# Designing a minibinder against RsfS, one side chain at a time

The target was the ribosomal silencing factor RsfS.

Target sequence: MAGVSGDTELIKNMIVSIIDQNKGHDIVTFDVQNKTIIAKYMIIASGDSSRHVKALAEHVIKSLKPHDKADVEGMDEGNWVIVNFQGIMVHIFRPEVREYYKIEELWN

Starting binder: MISESSKEKAKDLIERFEDLLSLLKSNKDDKEKKREIKEEIKELVEEMIELVASSKFLIKMALILLPLKVPPIILFKNFLKEFKSFVENN

Folding the sequences together gives this model.
């Protein structure tokens, strides 16, 4: 599945939909294919609590299992969970953590 | 535009960075040791940004990760990947 941008965009859209359906909020997507080699898309979203952030991440990870394994970091604490899958980087934050680190500024 | 001597220094920094990432993997269950290793990687990032001062993107990445007490490992891996790409292309 490497190099098929249509499939990656569909998976990106699926991830956004899952986060939205599970009440994640402030969802932002960046197409970064021409800006960096680390990802094709970056998705940033917020959950209301550490438990909600973890639940959002679990829903995303579960949806990805039919395709391949995802790399996950931050699940134990639930303040900032990163899910990395085939050129899609998903960042799920508690709102105050998101505001503090402002990772969206990479794309300015 | 990176000089040949800067490219040799970059290769040394990359090797040391990769060694520390391997050490993080070997110590994944030891929180205090991971914290110490991450501080060493942050010191390397400070040296590395001197070589790539013309890259606003790498400077921005460094500005995000250096203030973190315990940066996620993915951020370090991403910085290294971009650093390598910059050195290769300049």
């Amino acid at each position: 599945m490497a190099g098929v941008s249509g499939d990656t965009e569909l998976i990106k859209n699926m991830i956004v939909s899952i986060i939205d359906q599970n009440k994640g909020h402030d969802i932002v997507t960046f197409d970064v294919q021409n800006k960096t080699i680390i990802a094709k898309y970056m998705i940033i979203a917020s959950g209301d609590s550490s438990r909600h952030v973890k639940a959002l991440a679990e829903h995303v990870i579960k949806s990805l299992k039919p395709h391949d394994k995802a790399d996950v970091e931050g699940m134990d604490e639930g303040n900032w969970v990163i899910v990395n899958f085939q050129g899609i980087m998903v960042h799920i934050f508690r709102p105050e953590v998101r505001e503090y680190y402002k990772i969206e500024e990479l794309w300015n | 535009m990176i000089s040949e001597s800067s490219k040799e220094k970059a290769k040394d920094l990359i090797e040391r960075f990769e060694d520390l990432l391997s050490l993080l993997k070997s110590n994944k269950d030891d929180k205090e040791k991971k914290r110490e290793i991450k501080e060493e990687i942050k010191e390397l990032v400070e040296e590395m940004i001197e070589l790539v001062a013309s890259s606003k993107f790498l400077i921005k990445m460094a500005l995000i990760l250096l203030p973190l007490k315990v940066p996620p490992i993915i951020l370090f891996k991403n910085f290294l990947k971009e650093f390598k790409s910059f050195v290769e292309n300049n």

All structures and outcomes here were computed, and none was confirmed by experiment.

Mutant 1. The change E82→D shortened a glutamate in binder helix 4 that had hydrogen-bonded to target T36 and the I37 backbone while resting against T36 and I38. Predicted binding went down, and the starting design remained the baseline. The mutant could not be placed on the target reliably, so insufficient reach was only a possible explanation.

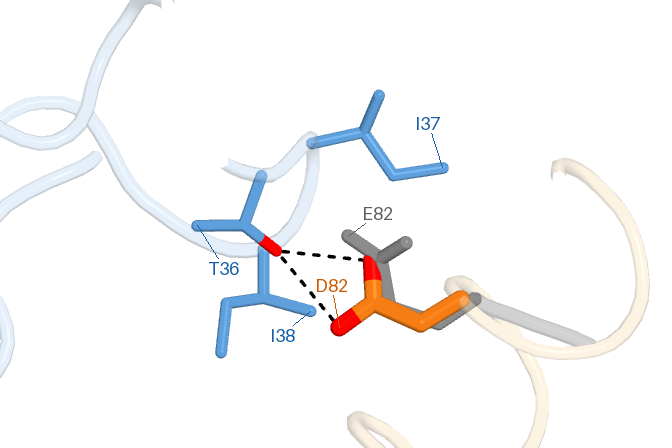
E82→D beside target T36, I37 and I38, with the old side chain in gray, the new one in orange and target residues in blue. Each close-up shows one of several predicted models, with close polar atoms joined by dashes; some don't hold up in repeat predictions, and the text doesn't count them.

Mutant 2. In binder helix 3, F57→H replaced a phenylalanine that had lain against target T36, L106 and W107. This binder was predicted to hold the target more loosely, and the change was dropped. Again no trustworthy pose emerged, though histidine's more polar ring may have suited this largely hydrophobic patch poorly.

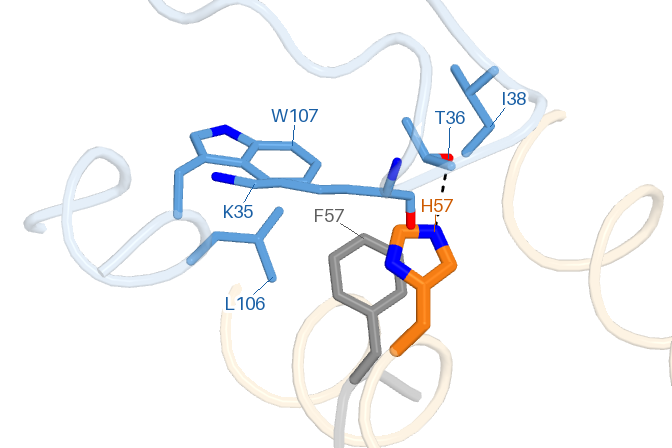
F57→H with target K35, T36, I38, L106 and W107.

Mutant 3. F57→L exchanged the same ring, with its contacts to target T36, L106 and W107, for a branched aliphatic side chain. Put simply, the modelled binder stuck more tightly, and it became the baseline. Leucine kept only the W107 contact, and binder E82 lost its bond to the target I37 backbone and its contact with I38. Those losses did not explain the gain, but the position apparently needed no aromatic ring.

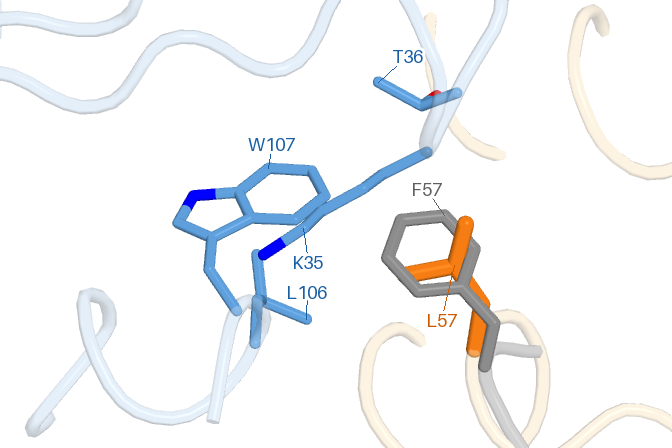
F57→L with target K35, T36, L106 and W107.

Mutant 4. N78→A trimmed an asparagine in binder helix 4 that had sat against target I38 and M89. The change seemed to enhance predicted affinity greatly and was carried forward. Alanine still met I38, while binder I74 gained contacts with target V72 and N84, and binder K81 bonded to the target I37 backbone. Removing a polar amide from hydrophobic surroundings may have let the helix settle more closely.

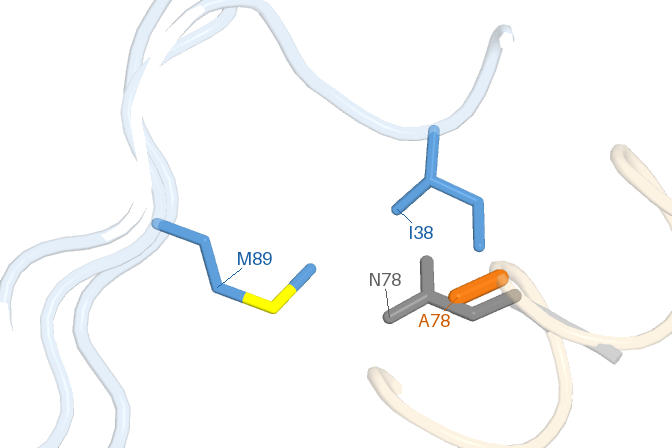
N78→A with target I38 and M89.

Mutant 5. P67→K replaced a proline in binder helix 3 that had made no lasting contact with the target. Computed affinity improved, and the lysine joined the baseline. It lay against target Y100 and Y101 and hydrogen-bonded to the Y100 backbone. Elsewhere, binder E82 gained packing against target T36, binder M61 and E82 eased off target I38, and binder K81 lost its backbone bond. The new foothold on the tyrosines probably outweighed those losses.

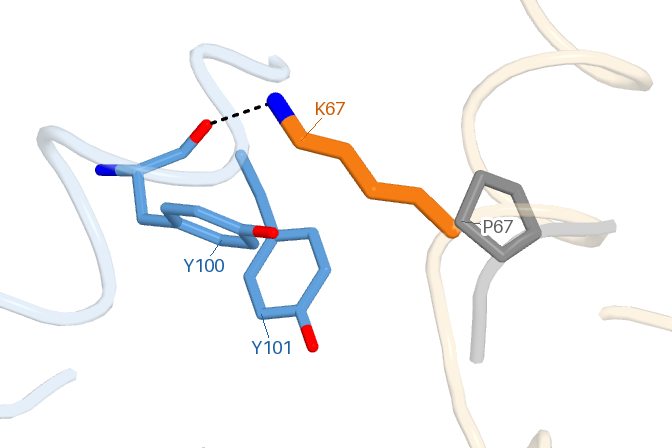
P67→K with target Y100 and Y101.

Mutant 6. M1→G removed the side chain of the binder's first residue, which had no regular partner on the target. Predicted binding stayed put, and so did the baseline. Glycine found no partner either, as expected for a terminus away from the interface.

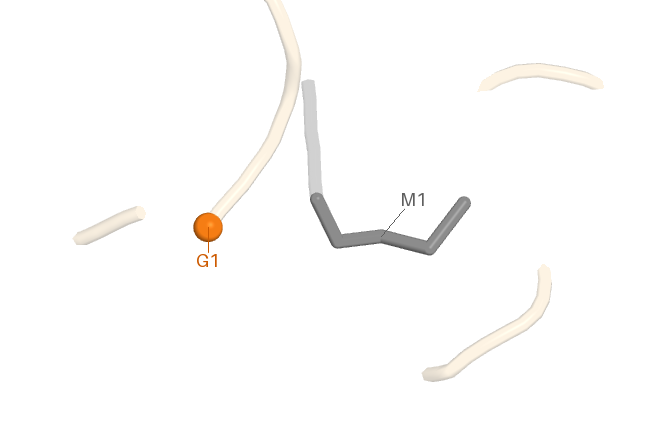
M1→G, with no target residue near enough to draw.

Mutant 7. K81→E reversed the charge of a residue in binder helix 4 that had leaned on target I37. The mutant was predicted to bind much like the baseline and was not kept. Glutamate only grazed I37, suggesting that neither the lysine's packing nor its charge contributed much.

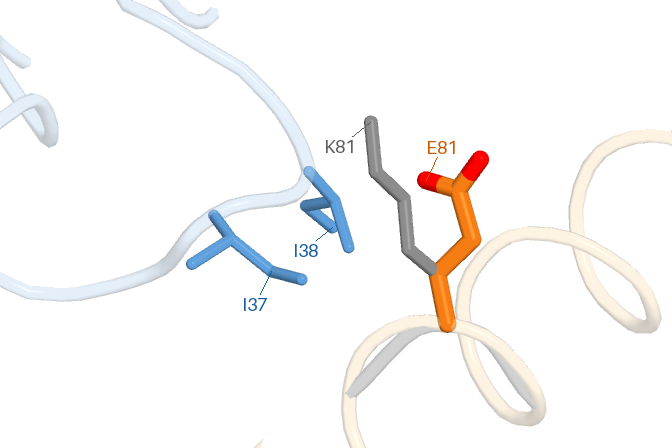
K81→E with target I37 and I38.

Mutant 8. I49→V shortened a side chain in binder helix 2 that had not engaged the target. In short, the modelled binder stuck about as before, and I49 stayed. Valine also lay outside the interface, and the fold presumably tolerated the small loss of bulk.

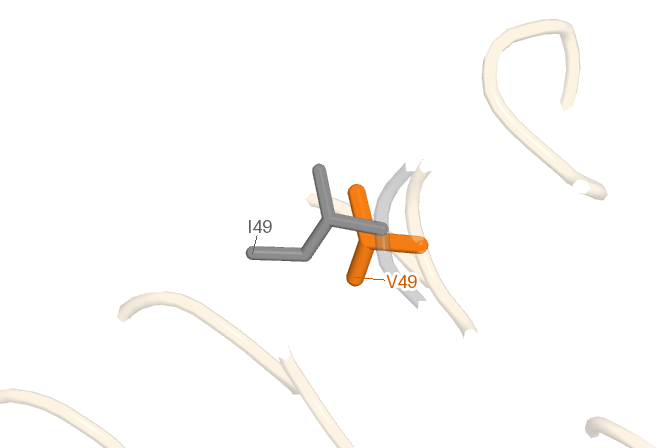
I49→V, with no target residue within drawing range.

Mutant 9. V52→A altered a binder loop residue with no persistent target contact. It seemed to leave predicted affinity intact and was not adopted. Alanine stayed clear of the target too. Binder K60 gained a bond to the target N108 backbone and binder E82 lost its packing against target T36, shifts that were probably minor or offsetting.

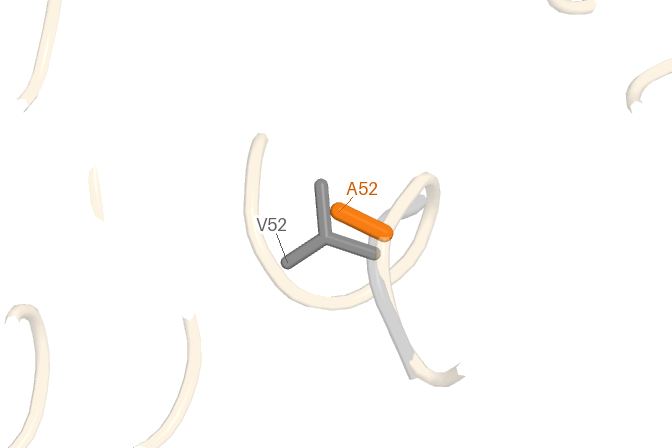
V52→A, with no target residue close enough to show.

Mutant 10. M61→Y put an aromatic ring in binder helix 3, where methionine had just brushed target I38 and L106. Computed affinity worsened, so M61 was retained. Both the tyrosine and binder E82 now packed against target I38, so the contacts offered no clear reason. A rigid ring may have been harder to accommodate than flexible methionine.

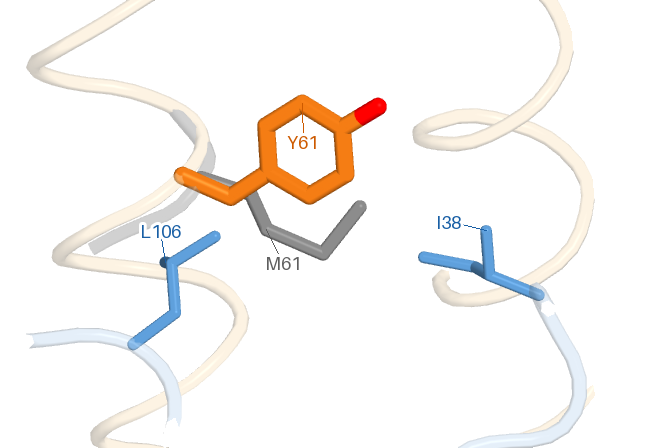
M61→Y with target I38 and L106.

Mutant 11. E82→D was tried again on the current baseline, where the glutamate rested on target T36 and hydrogen-bonded to it and to the I37 backbone. Predicted binding fell sharply, and the change was discarded. Aspartate preserved the hydrogen bonds but lost the packing. Glutamate's extra methylene probably supplied both contact surface and the reach to make those bonds comfortably.

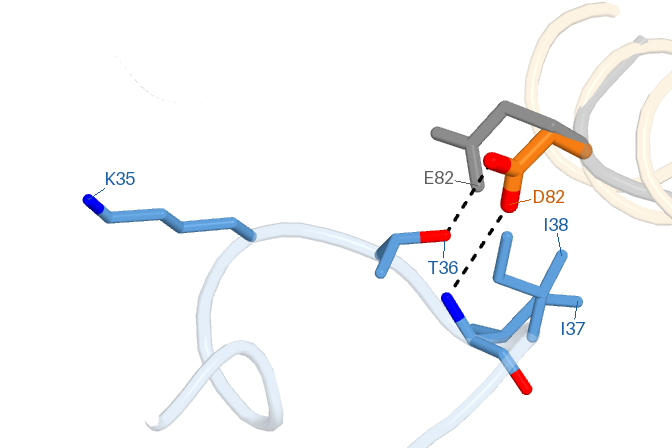
E82→D with target K35, T36, I37 and I38.

Mutant 12. L57→E placed a charge where the binder's leucine now nestled against target L106 and W107. This mutant was predicted to bind far more loosely, and leucine stayed. Glutamate merely skimmed target K35, T36, L106 and W107. As with histidine earlier, polarity was the likely problem, since a hydrophobic patch offers a carboxylate little in exchange for the water it sheds.

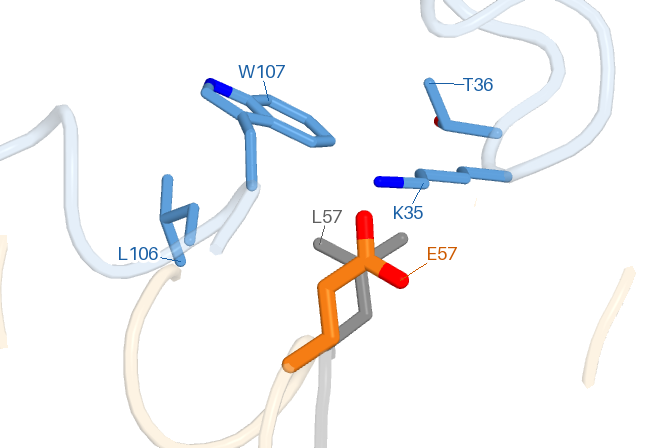
L57→E with target K35, T36, L106 and W107.

Mutant 13. I74→N replaced an isoleucine in binder helix 4 that had touched target strand residues D71, V72, E73, I82 and N84 and bonded to E73 through its own backbone. Put simply, the modelled binder stuck much less tightly, and the baseline stood. Asparagine kept the backbone bond and the I82 contact, and added hydrogen bonds to D71, E73 and N84. However, binder P72, L75 and E82 lost packing against target E73, I82 and T36, respectively. The new bonds, which must compete with water, apparently could not replace a snug nonpolar fit.

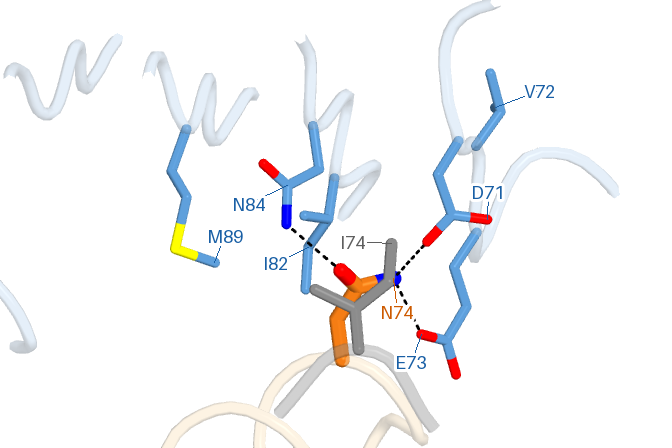
I74→N with target D71, V72, E73, I82, N84 and M89.

Mutant 14. I74→Y put a larger side chain in place of the same isoleucine, amid target D71, V72, E73, I82 and N84. It seemed to diminish predicted affinity severely and was set aside. Tyrosine kept the backbone bond to E73, lay against target I82, N84 and M89, and hydrogen-bonded to N84. Packing against D71, V72 and E73 vanished, and binder P72 also left target E73. Together with asparagine, this suggested that the site favored isoleucine's shape as well as its nonpolar character.

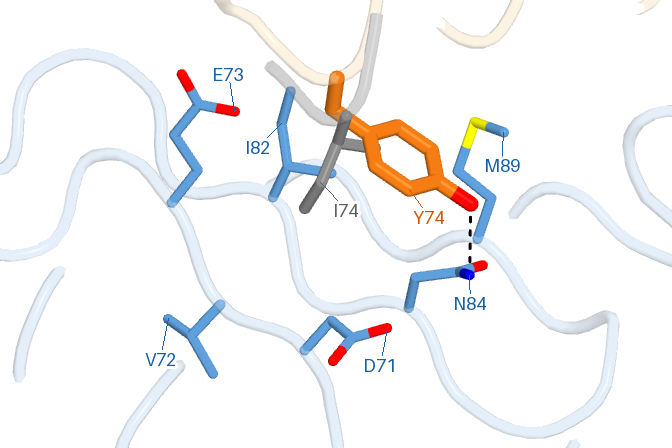
I74→Y with target D71, V72, E73, I82, N84 and M89.

Mutant 15. L68→I moved the branch point of a binder loop residue that had rested on target W80 and Y101. Computed affinity was maintained, and the baseline kept leucine. Isoleucine met the same rings, while binder K81 regained its bond to the target I37 backbone. This aromatic surface appeared to accept either isomer.

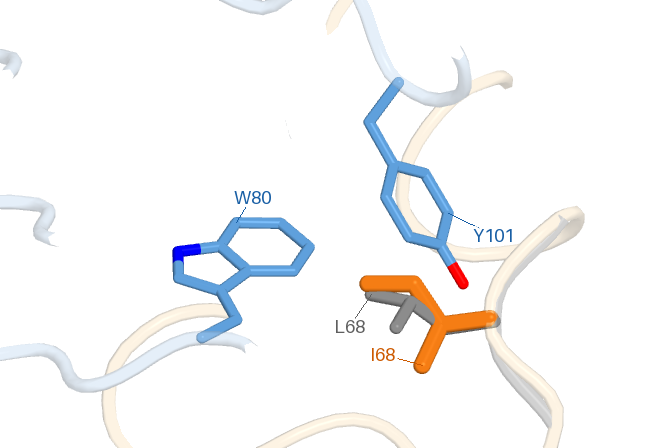
L68→I with target W80 and Y101.

Mutant 16. K67→A cut back the binder lysine that had lain along target Y100 and Y101 and bonded to the Y100 backbone. Predicted binding went down, so lysine was retained. Alanine made only glancing contact with Y101 and lost the bond. The earlier gain therefore probably came from lysine's own contacts, beyond any benefit of removing proline.

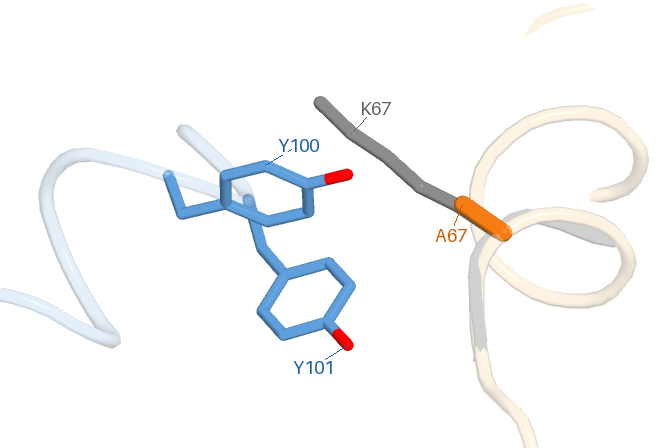
K67→A with target Y100 and Y101.

Mutant 17. K60→Y replaced a lysine in binder helix 3 that had touched target L106 and hydrogen-bonded to the E105 backbone. The mutant was predicted to hold the target far more loosely and was not kept. Tyrosine lay against E105 and L106 but made no such bond. Lysine's flexible chain probably delivered a donor to the backbone in a way the stiff ring could not.

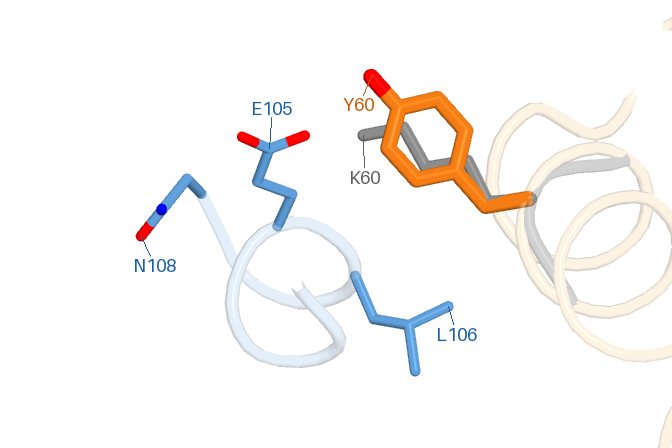
K60→Y with target E105, L106 and N108.

The best design overall carried F57→L/P67→K/N78→A. It was predicted to bind far better than the starting binder, with a confidently modelled interface.

Final binder: MISESSKEKAKDLIERFEDLLSLLKSNKDDKEKKREIKEEIKELVEEMIELVASSKLLIKMALILLKLKVPPIILFKAFLKEFKSFVENN

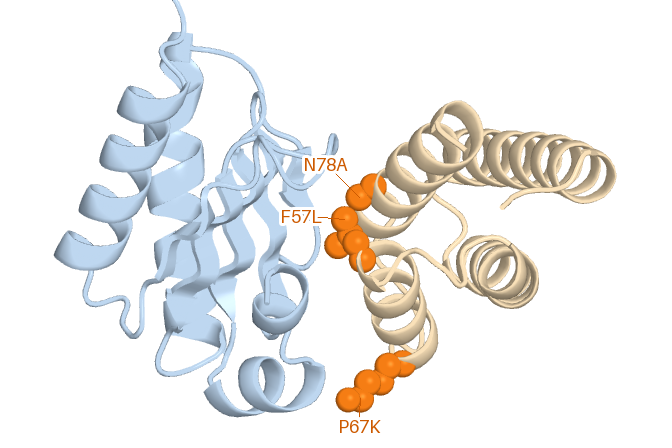
The whole final complex, with the target in pale blue, the binder in pale orange and the side chains that differ from the start as orange spheres.

Against RsfS, the predictions favored compact hydrophobic side chains supported by long, flexible hydrogen-bonding ones. Along binder helix 3, that meant leucine at 57 against target L106 and W107, and lysines at 60 and 67 reaching the target backbone at E105 and Y100. In the following loop, either leucine or isoleucine at 68 covered target W80 and Y101. Along binder helix 4, they favored isoleucine at 74 on the target's strands, a small alanine at 78 beside target I38, and a full-length glutamate at 82 for target T36 and I37. Binder I64, P72, I73, L75 and S85 also made contacts but were never varied, while the changes at 1, 49, 52 and 81 mattered little. The predictions argued against polar residues at 57, 74 and 78, bulky tyrosines at 60, 61 and 74, and shortened side chains at 67 and 82.